The starting design was an antibody Fv modelled against a largely helical face of a putative pterin-4-alpha-carbinolamine dehydratase from Limnohabitans.

Target sequence: MRAEKLNAAQIQEAVAKLDAWTLDTDTNTIEKTWTFDSFPTAMAFFAQAGALAERLDHHPEFLSTYTRMRVRLWTHDVNGLTHLDFELATAIDHLVATEFSQRVRSTEPPCA

Starting design: VH: QITLKESGPTLVKPTQTLTLTCTVSGFSLSRNSVHWIRQPPGKALEWLGVIYVDGSENYNAAFMSRLTITKDNSKNQVVLTMNNMDPVDTATYYCARIDVLILAPVYWGQGTLVTVSS VL: DIQMTQSPSSLSASVGDRVTITCKASQDIYKYLAWYQQKPGKAPKLLIYDASKLETGVPDRFSGSGYGTDFTFTISSLQPEDIATYFCQQTYSALRTFGQGTKLEIK

Structure prediction before any mutation:
Amino acid sequence: MRAEKLNAAQIQEAVAKLDAWTLDTDTNTIEKTWTFDSFPTAMAFFAQAGALAERLDHHPEFLSTYTRMRVRLWTHDVNGLTHLDFELATAIDHLVATEFSQRVRSTEPPCA
Amino acid sequence: QITLKESGPTLVKPTQTLTLTCTVSGFSLSRNSVHWIRQPPGKALEWLGVIYVDGSENYNAAFMSRLTITKDNSKNQVVLTMNNMDPVDTATYYCARIDVLILAPVYWGQGTLVTVSS
Amino acid sequence: DIQMTQSPSSLSASVGDRVTITCKASQDIYKYLAWYQQKPGKAPKLLIYDASKLETGVPDRFSGSGYGTDFTFTISSLQPEDIATYFCQQTYSALRTFGQGTKLEIK
């Protein structure tokens, strides 16, 4: 079954419950970036978050720059955000908090 | 097939140092953490600590002064070292891996009973 | 530390009975609660995660409910093979803590 596209009020409520995810209303996407202490740790995050995404059958955009990993979420079928995006965002945050928390630093928003 | 197996001594004298080795198969220590958990006979499970993919550790505060977890990714081994053993540390010791969806231990070793007595 | 208080500590019931075990967290752990079954001499087996989700291959007579601090584990119709000790575990924080367990026996 396809997930239903969330309206603006639903999105604002859902984003407010997330930790440091950024909403882009122009593209209807949410994203977060982590900085790891090494490239191998960033690759371990990518592998584990990818496995998690596969288990939930919902797949993000990943952008890897050395020790930085950006995850961007939206639901392509509806060209917007659904509960699946927020479910996966929450699951990734929990994965990091419990399996990476000592070495992971939330990074500031992209500069220039 | 994911497996974990604990090995080491089954009898330790008070004040001695316990060293246990967890040998893993079917997954990589470069991509997965490993947890140590123990269970005294007839008592609750006690989480001891974890070694993360990057080699950093997180320990239960009750044990952190005497507990060290290390690993060798190339040997597929995780090592628990616990100093100054006491009879109250008699327990079955497990190593375990979490499931990334559940974030709880799902893959357990068979456990090894360590008895601390004179 | 998040303390998990489980009750009762032991329970005796007949085949076919409904069995209920409770687990209370010392602080809000939202849905992040797992239930395990442990048979003598064996490692724990995960039955339920996220308070109410059944692990693959677990019979549907097992169920869980709760949110926040108060959680319930139920066996709808007790079977002889369900003799075991049952534990809850919070999965909210990196420091994992377990309930003290409930030993379940068949009359």
């Amino acid at each position: 079954m396809r997930a239903e596209k969330l309206n603006a009020a639903q999105i604002q409520e859902a984003v407010a419950k997330l930790d440091a995810w950024t909403l882009d209303t122009d593209t209807n996407t949410i994203e977060k970036t982590w900085t790891f202490d090494s490239f191998p740790t960033a690759m371990a995050f990518f592998a584990q978050a990818g496995a998690l995404a596969e288990r939930l059958d919902h797949h993000p955009e990943f952008l890897s720059t050395y020790t930085r990993m950006r995850v961007r979420l939206w639901t392509h079928d509806v060209n917007g955000l659904t509960h699946l995006d927020f479910e996966l965002a929450t699951a990734i945050d929990h994965l990091v908090a419990t399996e990476f928390s000592q070495r992971v630093r939330s990074t500031e928003p992209p500069c220039a | 097939q994911i497996t974990l197996k604990e090995s080491g001594p089954t009898l330790v004298k008070p004040t001695q140092t316990l060293t246990l080795t967890c040998t893993v198969s079917g997954f990589s220590l470069s991509r997965n953490s490993v947890h140590w958990i123990r269970q005294p006979p007839g008592k609750a499970l006690e989480w001891l600590g974890v070694i993360y993919v990057d080699g950093s550790e997180n320990y239960n505060a009750a044990f952190m002064s005497r507990l060290t977890i290390t690993k060798d990714n190339s040997k597929n081994q995780v090592v628990l070292t616990m100093n100054n053993m006491d009879p109250v540390d008699t327990a079955t010791y497990y190593c375990a891996r979490i499931d990334v969806l559940i974030l709880a231990p799902v893959y357990w070793g068979q456990g090894t009973l360590v008895t601390v007595s004179s | 530390d998040i303390q998990m208080t489980q009750s009762p500590s032991s329970l005796s019931a007949s085949v076919g009975d409904r069995v209920t075990i409770t687990c209370k967290a010392s602080q809000d752990i939202y849905k992040y609660l797992a239930w395990y079954q442990q048979k003598p001499g064996k490692a724990p087996k995960l039955l339920i995660y996220d308070a109410s989700k059944l692990e693959t291959g677990v019979p549907d007579r097992f169920s869980g409910s709760g949110y926040g601090t108060d959680f319930t584990f139920t066996i709808s119709s007790l079977q002889p093979e369900d003799i075991a000790t049952y534990f809850c575990q919070q999965t909210y924080s990196a420091l994992r803590t377990f309930g003290q367990g409930t030993k379940l026996e068949i009359k």

All structures and binding effects described here were computed, not measured. HC and LC mark the antibody's heavy and light chains, each numbered sequentially.

The third HC loop laid Val100, Leu101 and Leu103 across a hydrophobic patch that included target Leu52, Leu56 and Leu95, while LC Tyr32 rested against target His94. HC Ser33, HC His35 and LC Arg96 supplied polar partners for target Glu99. Salt bridges joined HC Asp54 to target Arg103 and HC Asp99 to target Arg55. Each mutant was built on and compared with the baseline, the best design up to that point.

## Mutant 1: HC 52

HC Tyr52→Phe was predicted to weaken binding sharply. The ring still touched target Glu99 and now reached Gln102 and Arg103, but HC His35 lost its hydrogen bond to Glu99 and HC Val53 left target Phe100. The hydroxyl may have helped position the ring.

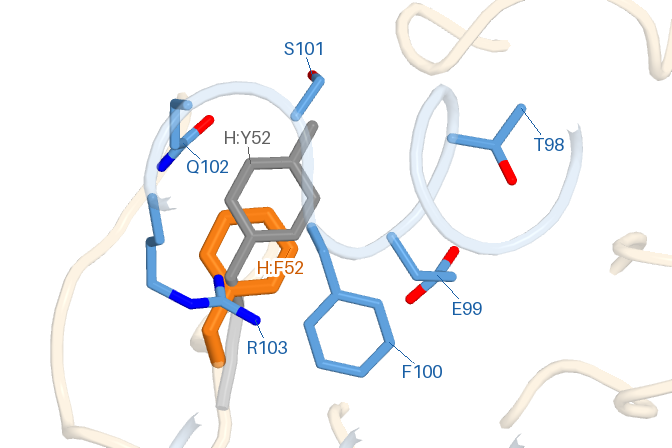
HC Tyr52→Phe, with the old side chain in gray, the new one in orange, and target residues including Glu99, Gln102 and Arg103 in blue. Throughout, dashed lines are the polar contacts of just the one model drawn; the text counts only contacts that most of the models share.

## Mutant 2: LC 32

LC Tyr32→Ile underperformed badly in silico. Tyrosine had lain against target His94, whereas the mutant could not be placed reliably. A branched aliphatic group may be a poor substitute for a flat ring beside histidine.

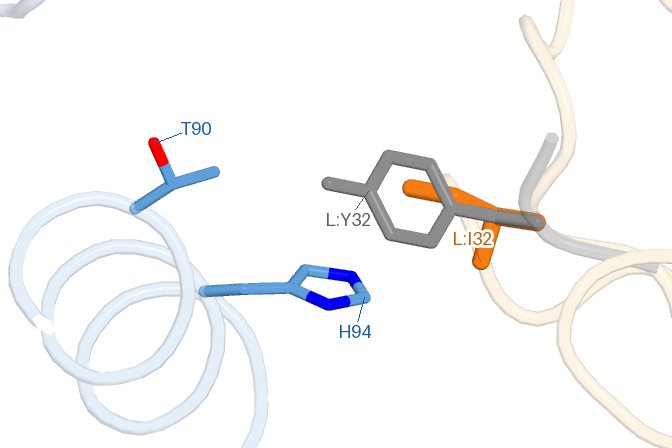
LC Tyr32→Ile, overlaid on the earlier design's pose, beside target Thr90 and His94.

## Mutant 3: HC 103

HC Leu103→Phe was predicted to diminish binding. Phenylalanine touched target His94 and Leu95 just as leucine had, while the bond from HC His35 to target Glu99 disappeared. The local contacts gave no clear explanation.

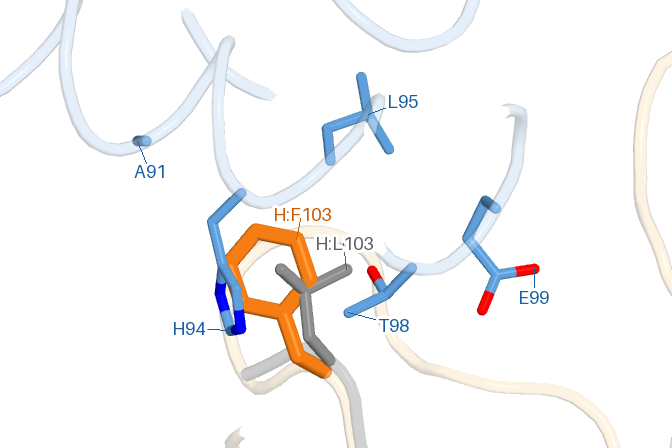
HC Leu103→Phe near target His94, Leu95 and Glu99.

## Mutant 4: HC 57 and LC 94

The pair HC Glu57→Tyr/LC Ala94→Leu greatly underperformed in silico. The glutamate had made no consistent contact, and the alanine had only grazed target Ala97 and Thr98. No dependable bound structure emerged, and neither swap could be singled out.

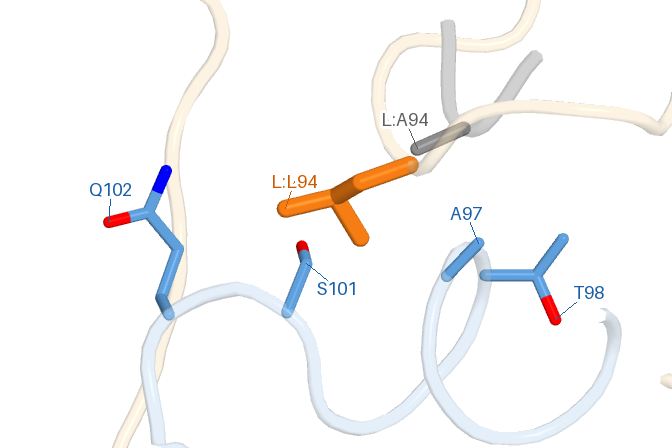
LC Ala94→Leu beside target Ala97 and Thr98.

## Mutant 5: HC 56

HC Ser56→Tyr was predicted to strengthen binding and became the baseline. Serine had scarcely reached target Arg103, but tyrosine lay against both Gln102 and Arg103 and hydrogen-bonded to Gln102. The larger side chain probably filled a gap beside this target loop.

Nearby, HC Tyr52 gained a hydrogen bond to the target Thr98 backbone, and HC Asp54 gained one to target Thr41. Some contacts were given up, including the bond between HC His35 and target Glu99.

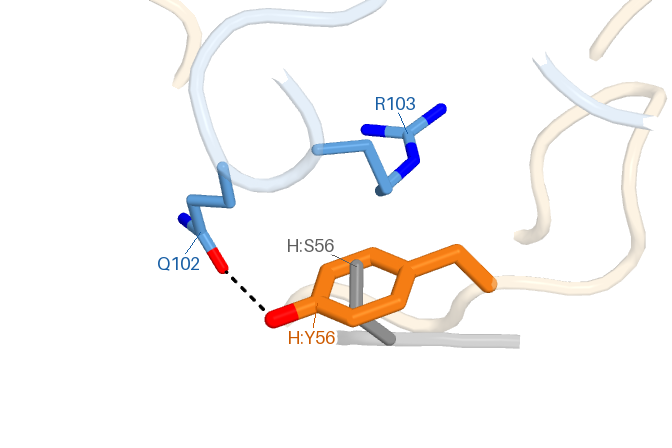
HC Ser56→Tyr with target Gln102 and Arg103.

## Mutant 6: HC 56 and 100

Together, HC Tyr56→His/HC Val100→Trp were predicted to weaken binding severely. The swaps replaced the new tyrosine and a valine that sat against target Ala51 and Leu52, leaving the antibody's placement uncertain. Tryptophan may have crowded the helix, though its effect was not isolated.

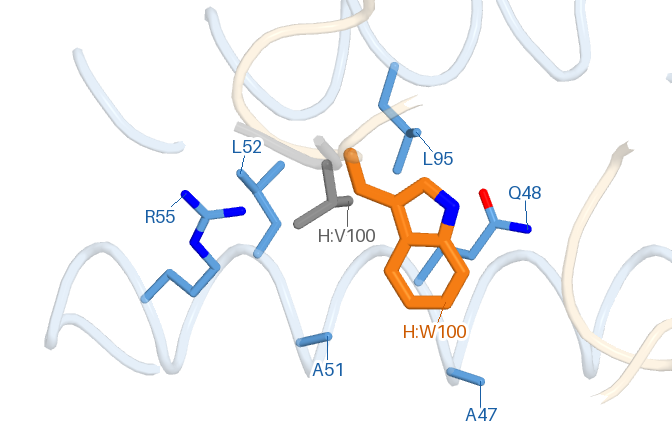
HC Val100→Trp near target Gln48, Ala51 and Leu52.

## Mutant 7: HC 100

HC Val100→Leu left predicted binding about the same, so valine stayed. Both side chains touched target Ala51 and Leu52, suggesting that either modest aliphatic group suited this patch.

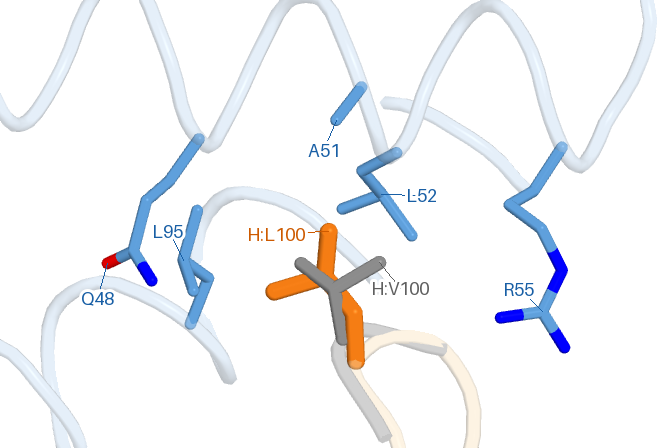
HC Val100→Leu beside target Ala51 and Leu52.

## Mutant 8: HC 52

With HC Tyr52→Lys, the design underperformed heavily in silico. Lysine touched target Glu99, Phe100 and Ser101 and hydrogen-bonded to Ser101, but gave up tyrosine's bond to the Thr98 backbone and its contact with Arg103. HC Asp54 also lost its bond to target Thr41. Placing a positive charge near Glu99 produced no salt bridge.

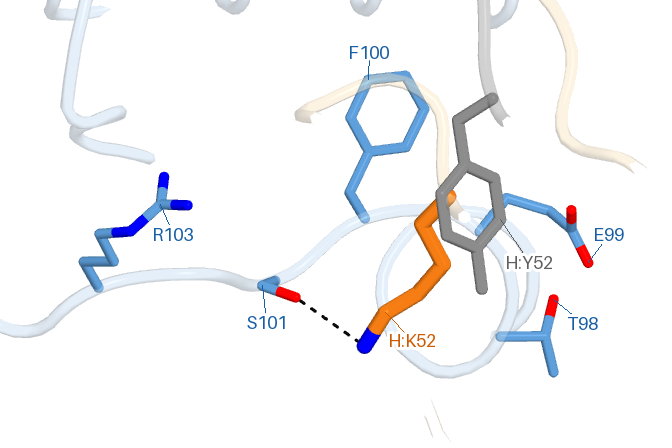
HC Tyr52→Lys among target Thr98, Glu99, Ser101 and Arg103.

## Mutant 9: LC 32

LC Tyr32→Ser was predicted to diminish binding greatly. As with isoleucine, the complex could not be modelled with confidence. Neither a hydrophobic nor a small polar replacement sufficed, which pointed to the value of a ring against target His94.

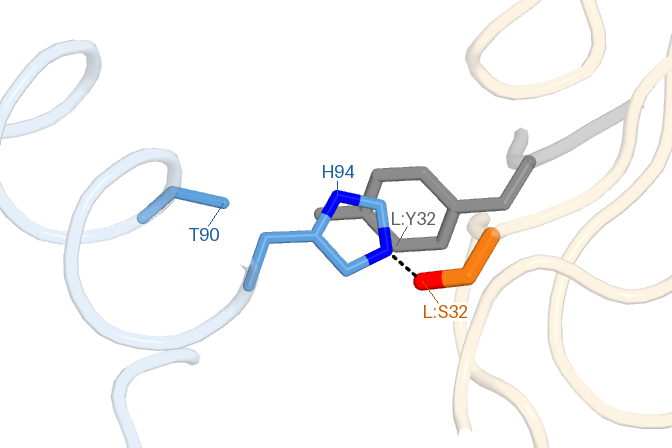
LC Tyr32→Ser next to target Thr90 and His94.

## Mutant 10: HC 52 and LC 32

HC Tyr52→Ile/LC Tyr32→Ser underperformed by a wide margin in silico. The rings that had met target Glu99 and His94 were both gone, and no reliable arrangement was found. The LC swap had been very costly alone, so isoleucine's share remained unknown.

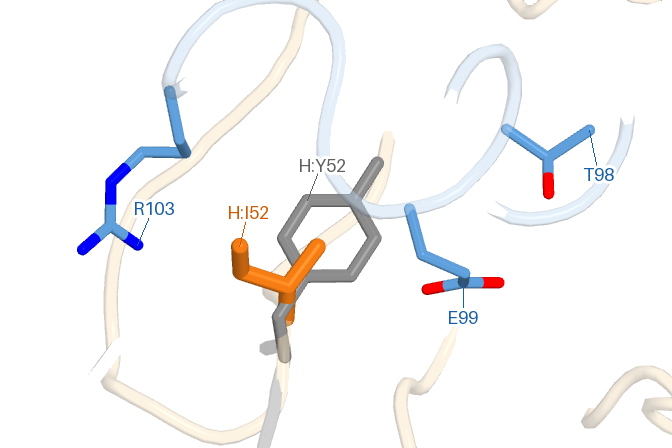
HC Tyr52→Ile near target Thr98, Glu99 and Arg103.

## Mutant 11: LC 94

The swap LC Ala94→His was predicted to weaken binding. Histidine kept alanine's contact with target Thr98 and added a hydrogen bond to Ser101, but HC Tyr56 no longer packed against target Gln102. The extra bulk may have disturbed that neighbouring contact.

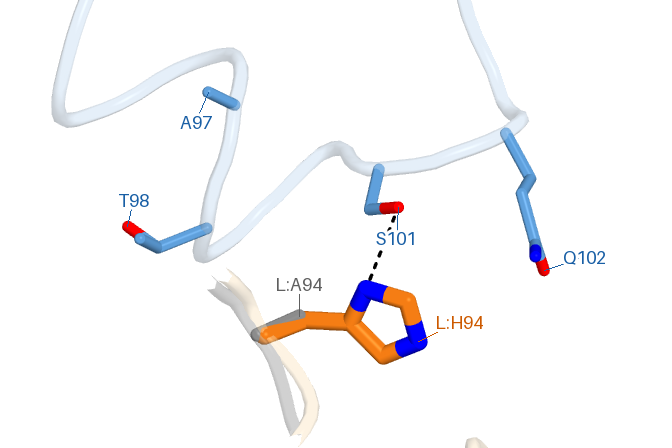
LC Ala94→His with target Thr98, Ser101 and Gln102.

## Mutant 12: HC 31 and 54

In silico, HC Arg31→Tyr/HC Asp54→Ser underperformed severely. The new tyrosine spread over target Met43, Ala44 and Ala47, but serine lacked aspartate's salt bridge to target Arg103 and its hydrogen bond to Thr41. Those polar losses plausibly outweighed the added packing, although neither swap was tested alone.

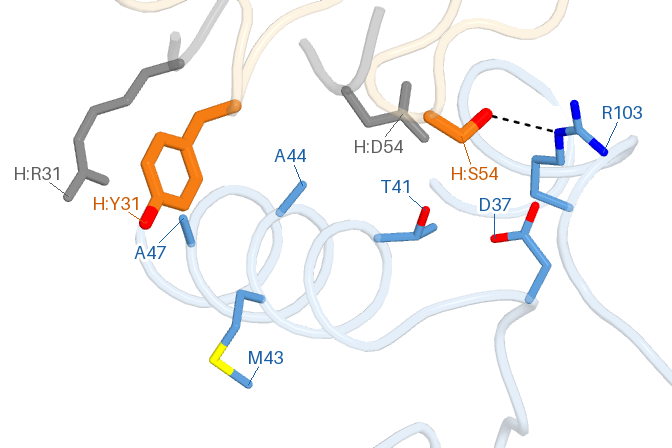
HC Arg31→Tyr/HC Asp54→Ser near target Thr41, Met43, Ala44, Ala47 and Arg103.

## Mutant 13: HC 33 and 99

HC Ser33→His/HC Asp99→Tyr was predicted to diminish binding steeply. The serine had hydrogen-bonded to target Glu99, and the aspartate had paired with target Arg55. With both replaced by rings, the modelled complex was too uncertain to interpret.

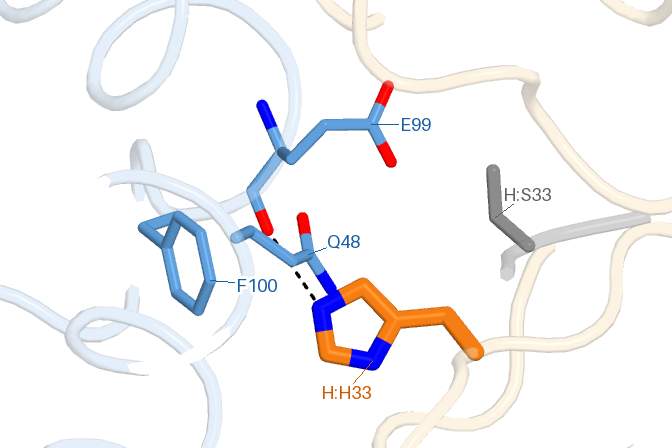
HC Ser33→His beside target Gln48, Glu99 and Phe100.

## Mutant 14: HC 99 and LC 96

Combining HC Asp99→Pro/LC Arg96→Trp was predicted to weaken binding greatly. The salt bridge to target Arg55 vanished, and neither new residue held a steady contact. The antibody shifted, losing hydrogen bonds to target Gln48 and Thr98 while gaining one to Ala97. LC Arg96 had only brushed the target in this baseline, so proline seemed the likelier cause.

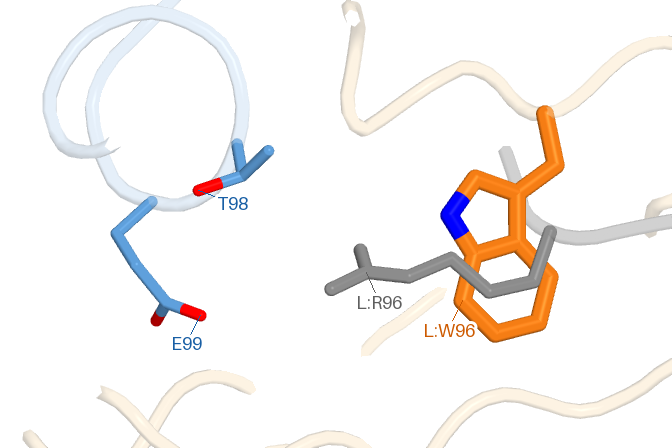
LC Arg96→Trp with target Thr98 and Glu99.

## Mutant 15: HC 31

HC Arg31→Glu roughly matched the baseline in silico and was not kept. The hydrogen bond to target Gln48 came from this residue's backbone, which probably explains why it survived a reversal of charge.

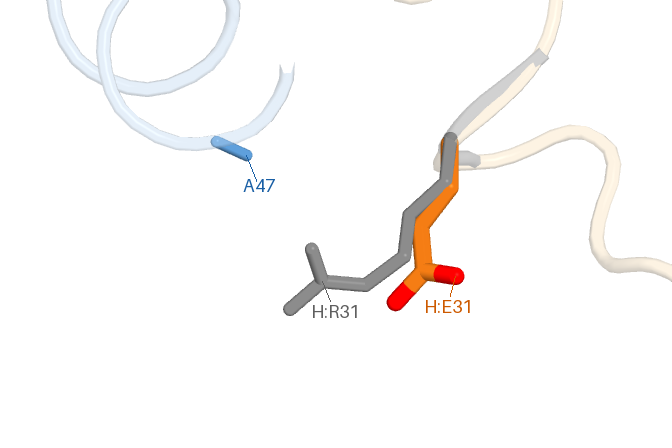
HC Arg31→Glu next to target Ala47.

## Mutant 16: HC 103 and LC 96

Predicted binding was essentially unchanged by HC Leu103→Phe/LC Arg96→Trp, and the baseline stood. Phenylalanine kept its contacts with target His94 and Leu95 and added Leu52, while tryptophan found no lasting partner. The same HC swap had been costly in mutant 3, but both the baseline and the accompanying swap differed here.

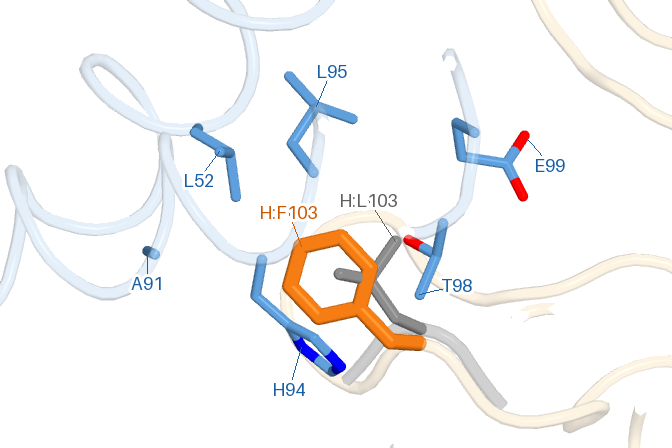
HC Leu103→Phe among target Leu52, His94 and Leu95.

## Mutant 17: HC 31 and 56

HC Arg31→Met/HC Tyr56→Phe was predicted to boost binding, and both swaps entered the baseline. Methionine kept the backbone bond to target Gln48 and added a nonpolar contact with Ala47. Phenylalanine still lay against target Gln102 and Arg103, while HC Asn58 took over hydrogen bonding to Gln102. The tyrosine hydroxyl thus appeared dispensable, but the gain could not be assigned to either swap.

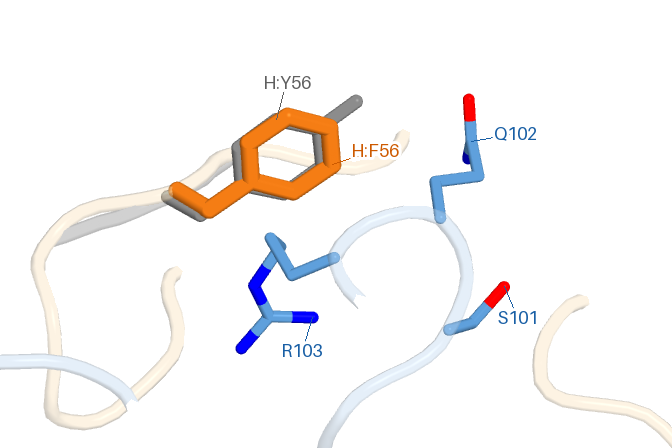
HC Tyr56→Phe beside target Ser101, Gln102 and Arg103.

## Mutant 18: HC 33 and LC 32

HC Ser33→His/LC Tyr32→Thr strongly underperformed in silico. Histidine bonded to the backbone of target Glu99 and touched Phe100, and threonine still reached target His94. Despite new hydrogen bonds elsewhere, HC Tyr52 lost its hold on target Thr98 and Glu99, and HC Met31 left target Ala47. Crowding near Glu99, loss of the LC ring, or both could have been responsible.

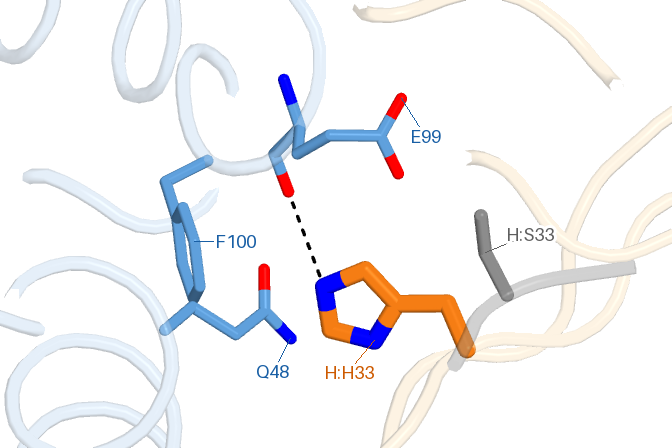
HC Ser33→His near target Gln48, Glu99 and Phe100.

## What the predictions favored

The best design carried HC Arg31→Met/HC Ser56→Phe and far outperformed the start in silico, with a confidently modelled interface.

Final design: VH: QITLKESGPTLVKPTQTLTLTCTVSGFSLSMNSVHWIRQPPGKALEWLGVIYVDGFENYNAAFMSRLTITKDNSKNQVVLTMNNMDPVDTATYYCARIDVLILAPVYWGQGTLVTVSS VL: DIQMTQSPSSLSASVGDRVTITCKASQDIYKYLAWYQQKPGKAPKLLIYDASKLETGVPDRFSGSGYGTDFTFTISSLQPEDIATYFCQQTYSALRTFGQGTKLEIK

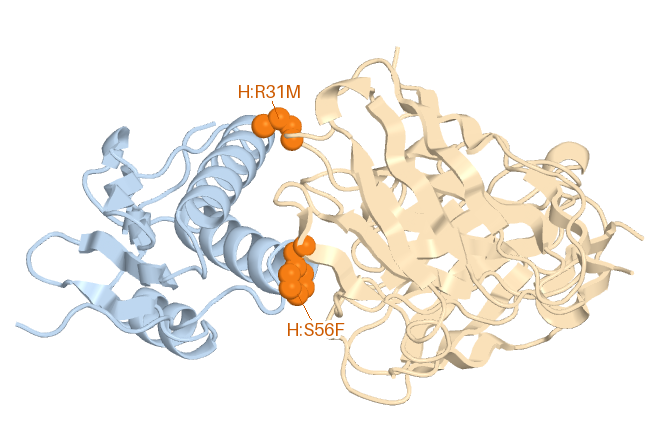
The whole final complex, with the target in pale blue, the antibody in pale orange, and the changed side chains HC Met31 and HC Phe56 as orange spheres.

The predictions favored an aromatic ring at HC 56 against target Gln102 and Arg103, tyrosine at HC 52 beside target Thr98 and Glu99, and tyrosine at LC 32 against target His94. Aliphatic side chains at HC 100, 101 and 103 suited the hydrophobic helical patch, and enlarging those at 100 or 103 brought no gain. HC 31 was more tolerant, with methionine adding contact to target Ala47.

On the less direct evidence of paired swaps, they also favored keeping HC Asp54 and HC Asp99 opposite target Arg103 and Arg55, and a small hydrogen-bonding residue at HC 33 for target Glu99. The changes to avoid were replacing either key tyrosine, removing those salt bridges, and adding bulk at HC 33 or LC 94, even when doing so created new contacts.